The target was the protein adenylyltransferase MntA from Shewanella oneidensis.

Target sequence: MQQLNENKIIKLLRDNIPKLQLIYLFGSYSQGTQHRNSDIDIAVLAADTLDNIARWELAQKLASALDSDVDLVDLRSASTVLCQQVVTQGKQLWGTQQDDELFAVKTISMYQHLQAERQAIIDDVMANTAAKAHRGESL

Starting minibinder: SLEAELEMDLQSYGKVIRIKQRWADESEDEGEKKTYLSIRDSLAVTSGEIGVAYEAVKALNNQ

Folding the sequences together gives this model.
């Protein structure tokens, strides 16, 4: 896999999405683990939710321009889990630091509603580890 | 995997902790600074707890 033309991505998205605030690259391309057949995963945030047909058409335009399959995600309508992945592990291609920080804080605060489930998992792991140490089991 | 989920959580908490520190550094209002730092400290406590669980899970996965 060769070098990704980030400037072309930025220009196409800015030219076609009104009130665009943020562009992220995420998935394998953001982490350097991409293969020849890897999709290019791109996420955007704009003031308004993107029309689904317009988003699909823009993804096809990007795919043609980049000669690769493109998955274009609208962060305004994406799941909280996916938004968390993007803001935490993604590479910001475009947008202000303030917009990134506000979106990240909002996203991670919304993710915290899942904390009860995570706490139960953590408690179970810690209890299982303690039980093994108490019985003197060799790991 | 549980290890990957906990690692993502640590990365997320780290990002927000750094953001709250930066907001505190740039605030001109002492009350706001104290609020941001208090949130940062609360997140750091939770992040520490997640870190302990992460290391335990990582050790189990590595034998």

All structures and binding changes described here were predicted by computation, and none was measured.

The first mutant carried histidine in place of the binder's Gln11 and tyrosine in place of Ala53. Against the starting design, it likely lost on binding by a wide margin. Gln11, in helix 1, had hydrogen-bonded to target Gln89, and Ala53, in helix 2, had rested against target Ile122. The mutant could not be placed on the target with confidence. A tyrosine ring may have been too large for the alanine's space, but neither replacement was tried alone. The starting design remained the running best.

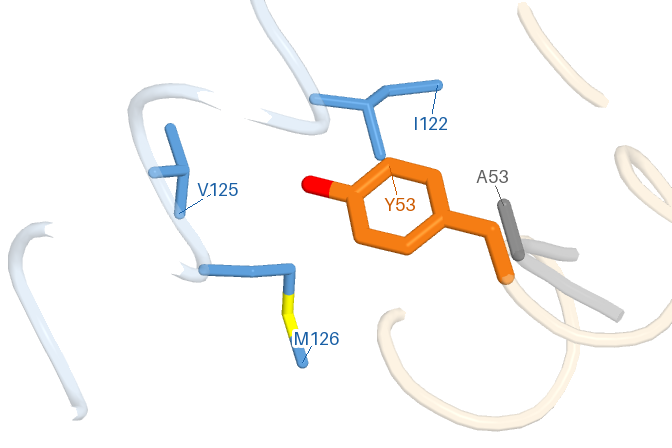
Tyrosine (orange) in place of Ala53 (gray), with target Ile122, Val125 and Met126 in blue. Each close-up shows one of several predicted models, with close polar atoms joined by dashes; a bond that most other predictions lack is treated as absent in the text.

Benchmarked against the running best, the mutant with tryptophan in place of Lys20 ranked higher for predicted binding. The lysine, in helix 1, had only grazed target Val105, whereas the indole packed against it, probably giving that nonpolar side chain better cover. Binder Asp9 also gained hydrogen bonds to target Gln84 and Gln115 and contact with Tyr111, although some packing elsewhere was lost. Trp20 was carried forward.

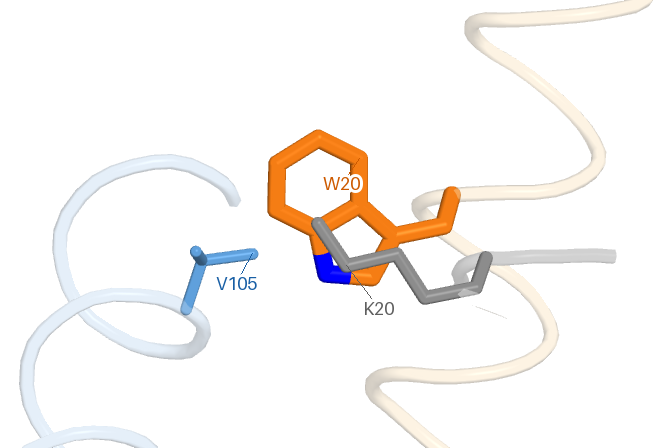
Tryptophan in place of Lys20, with target Val105.

With isoleucine in place of Val16, the direction of predicted binding was downward. This helix 1 valine had fitted against target Ala104, Val105 and Ile108. Isoleucine kept the latter two but lost Ala104, which binder Lys15 touched instead, and binder Asp9 gave up its new contacts. Both side chains are nonpolar and beta-branched, so the extra carbon may have disturbed an already close fit. Val16 stayed.

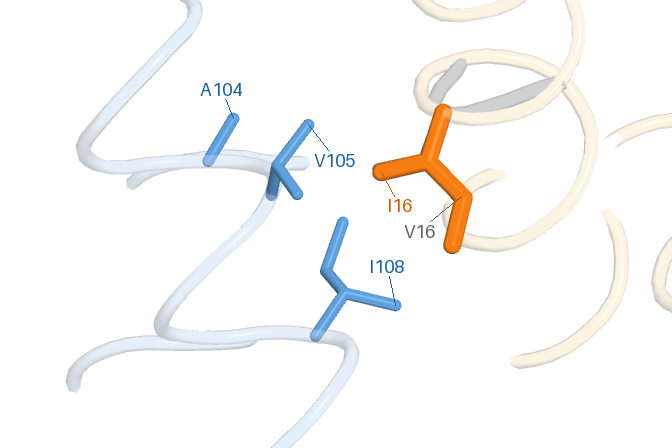
Isoleucine in place of Val16, with target Ala104, Val105 and Ile108.

Against the running best, asparagine in place of Ile50 likely lost slightly on binding. The isoleucine, in helix 2, had lain at the edge of contact with target Gln115, and the new amide hydrogen-bonded to it. However, binder Asp9 lost its own bond to Gln115, and binder Lys15 lost its salt bridge to target Asp100. A new hydrogen bond must repay the cost of shedding water, and the gains here apparently fell short of the losses. Ile50 was retained.

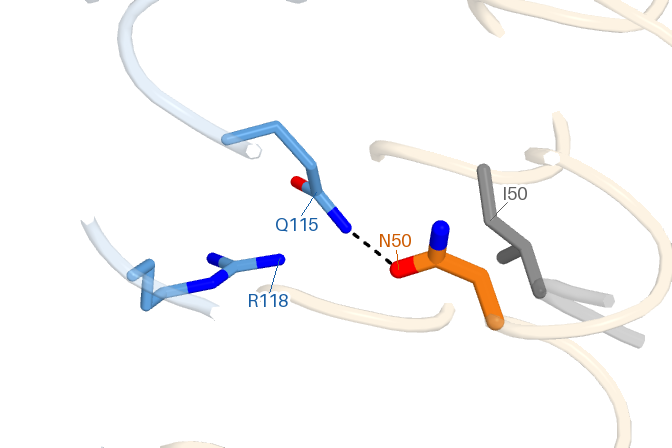
Asparagine in place of Ile50, with target Gln115 and Arg118.

A mutant with lysine in place of Glu7 and arginine in place of Lys15, both in helix 1, ranked above the running best for modelled binding. Position 7 made no lasting target contact in either form. Arg15, like the lysine, hydrogen-bonded to the backbone of target Val87 and formed a salt bridge with Asp100. Its broad guanidinium group may have served both partners better, but the contacts did not explain the gain, and neither replacement could be credited alone. Both were carried forward.

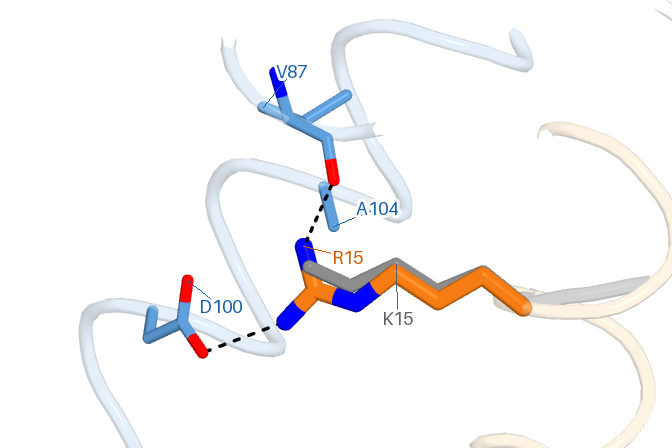
Arginine in place of Lys15, with target Val87, Asp100 and Ala104.

Leucine in place of Trp20 moved predicted binding upward. Leucine packed against target Val105 as the tryptophan had. Elsewhere, binder Tyr13 settled against target Ile108 and Tyr111, and binder Glu5 paired with target Arg118, while the bond from binder Gln11 to target Gln89 disappeared. The order of lysine, tryptophan and leucine suggested that Val105 favored a nonpolar partner, and that a compact one let the helix seat better. This mutant became the running best.

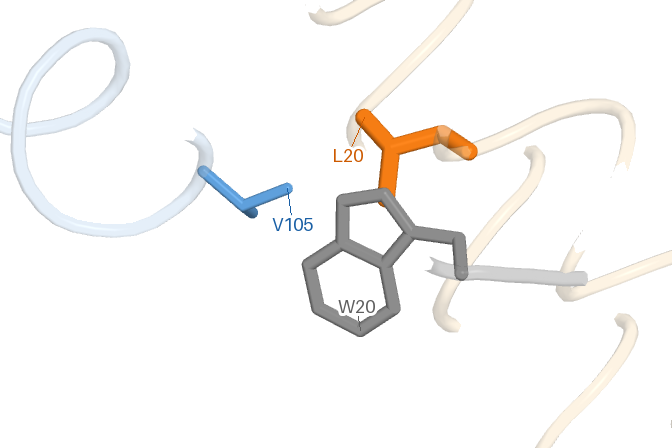
Leucine in place of Trp20, with target Val105.

Against the running best, glutamate in place of Ala4 likely tied on binding. Neither residue, near the start of helix 1, engaged the target consistently. The salt bridges from binder Glu5 and Asp9 to target Arg118 vanished, as did the hydrogen bond from binder Ser12 to target Thr88, which suggested that these links were dispensable or readily compensated. The replacement was not kept.

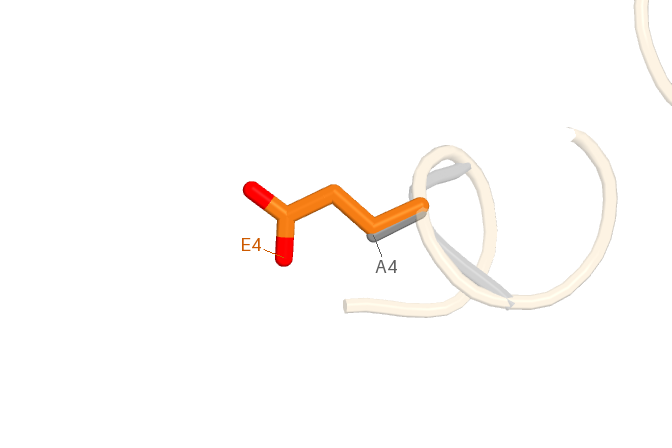
Glutamate in place of Ala4, with no target residue near enough to draw.

Benchmarked against the running best, the mutant with alanine in place of Glu26 ranked about equally for computed binding. This helix 1 position had no stable partner on the target before or after, so its charge probably mattered little. Binder Gln11 picked up contact with target Thr88, to no evident benefit. Glu26 stayed.

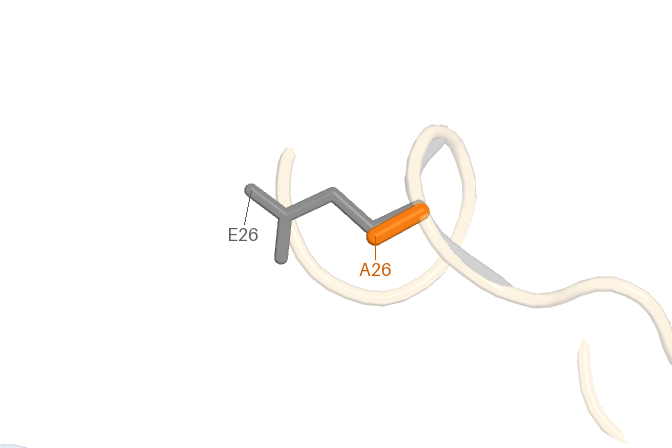
Alanine in place of Glu26, with no target residue within drawing range.

Serine in place of Arg22 left predicted binding essentially level. The arginine had reached from helix 1 to form a salt bridge with target Glu101, and the short, neutral serine offered no substitute. Salt bridges open to water often contribute little, which may have applied here, though new packing elsewhere could also have offset the loss. The running best was unchanged.

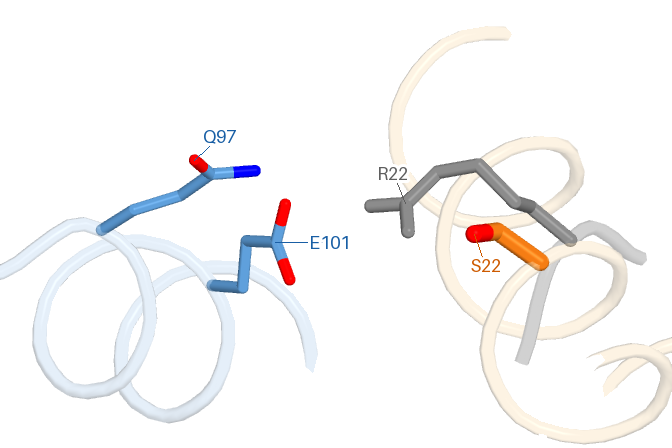
Serine in place of Arg22, with target Gln97 and Glu101.

Alanine in place of Gln63 likely tied with the running best on binding. This loop residue at the binder's C terminus held no persistent target contact in either form. Distant binder Leu2 gained packing against target Ile122 and Val125 without apparent advantage, and the replacement was set aside.

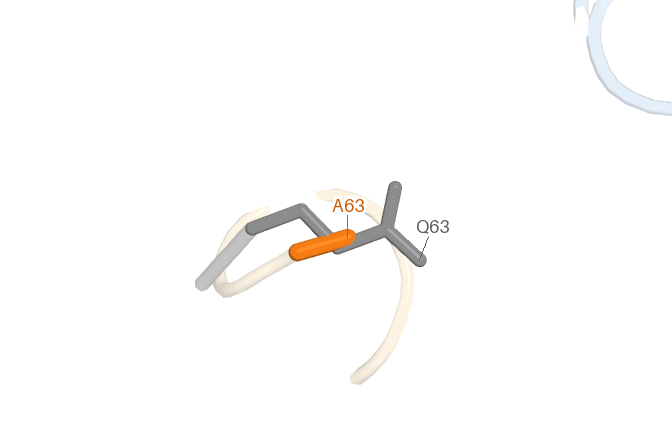
Alanine in place of Gln63, with the earlier binder superimposed on the new pose and no target residue close enough to show.

Compared with the running best, the mutant with alanine in place of Gly51 ranked about the same for predicted binding. Alanine generally favors a helix more than glycine does, but at this helix 2 site neither kept contact with the target, and any stiffening brought no discernible gain. Gly51 remained.

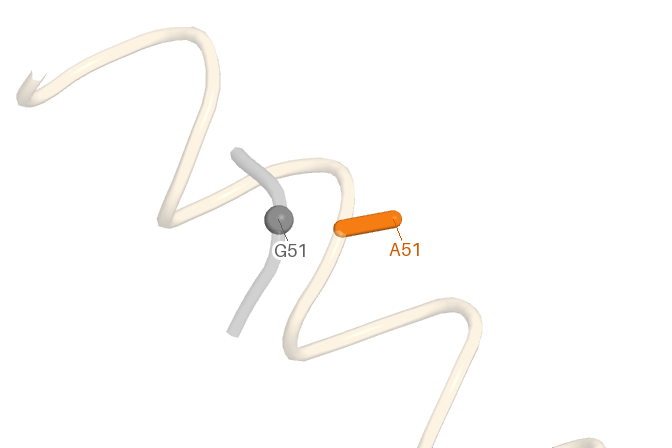
Alanine in place of Gly51, with no target residue near enough to appear.

With alanine in place of Gly14 and asparagine in place of Arg22, expected binding showed no clear shift. Position 14 of helix 1 stayed out of steady contact, and Asn22 gave up the salt bridge to target Glu101, while helix 2 gained some packing on target Gln115 and Thr129. Like the serine mutant, this one suggested that the bridge was not essential. Neither replacement was kept.

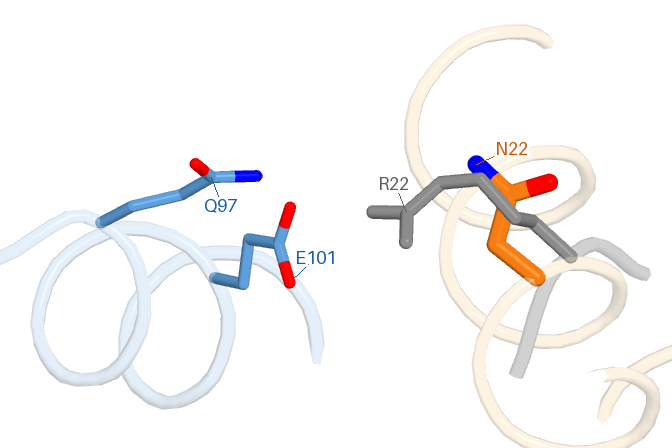
Asparagine in place of Arg22, with target Gln97 and Glu101.

Against the running best, tyrosine in place of Ile39 likely tied on binding. The isoleucine, in helix 2, had merely brushed target Ser109, and the tyrosine found no regular partner. The position seemed too peripheral for a larger side chain to help, and Ile39 stayed.

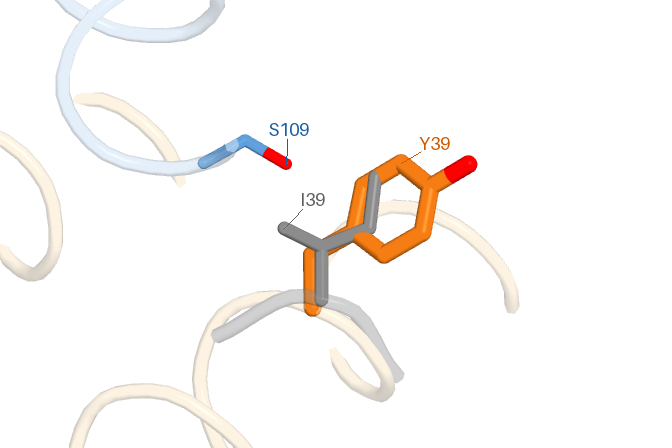
Tyrosine in place of Ile39, with target Ser109.

Benchmarked against the running best, the mutant with phenylalanine in place of Trp23 ranked lower for predicted binding. The helix 1 tryptophan had hydrogen-bonded to target Glu101 and spread across Glu101, Leu102 and Val105. Phenylalanine, smaller and lacking the indole NH, retained only Leu102. Polar links to target Arg118 and Thr88 also broke, but they had broken in mutants that tied, so the local losses were the likelier cause. Trp23 was retained.

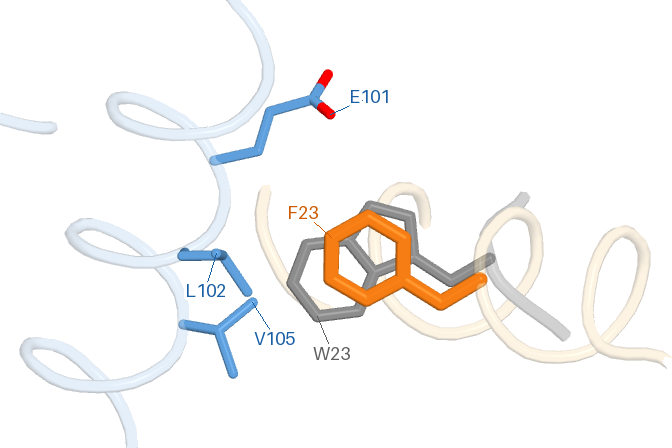
Phenylalanine in place of Trp23, with target Glu101, Leu102 and Val105.

The best design overall carried lysine in place of Glu7, arginine in place of Lys15 and leucine in place of Lys20. It ranked far above the start for predicted binding, and its interface was modelled with confidence.

Final sequence: SLEAELKMDLQSYGRVIRILQRWADESEDEGEKKTYLSIRDSLAVTSGEIGVAYEAVKALNNQ

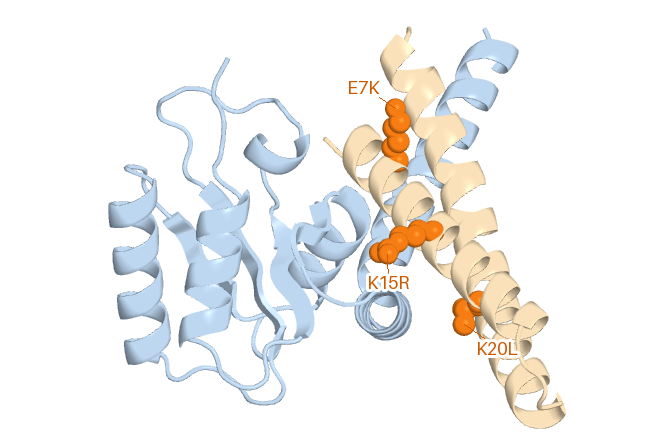
The final complex, with the target pale blue, the binder pale orange and its replaced side chains Lys7, Arg15 and Leu20 as orange spheres.

The predictions favored a binder whose helix 1 laid well-fitted nonpolar side chains over target Val105 and Ile108: valine at 16, isoleucine at 19 and leucine at 20, with Tyr13 extending the cover to target Tyr111. They preferred tryptophan at 23, probably for its broad ring and hydrogen-bond donor. At 15, a long cation joined target Asp100 and the Val87 backbone, with arginine favored when accompanied by Lys7. Binder Met8, Asp9 and Ser12 engaged the region around target Gln84 and Thr88, and binder Ser42, Leu43 and Thr46 met target Gln112, although these positions, like 13 and 19, were never varied.

The predictions argued against lysine at 20, extra bulk at 16, a smaller ring at 23 and, mildly, asparagine at 50, and they strongly disfavored combining His11 with Tyr53. Replacements confined to the fringe of the interface or beyond it, even those that removed the salt bridge at 22, made little computed difference.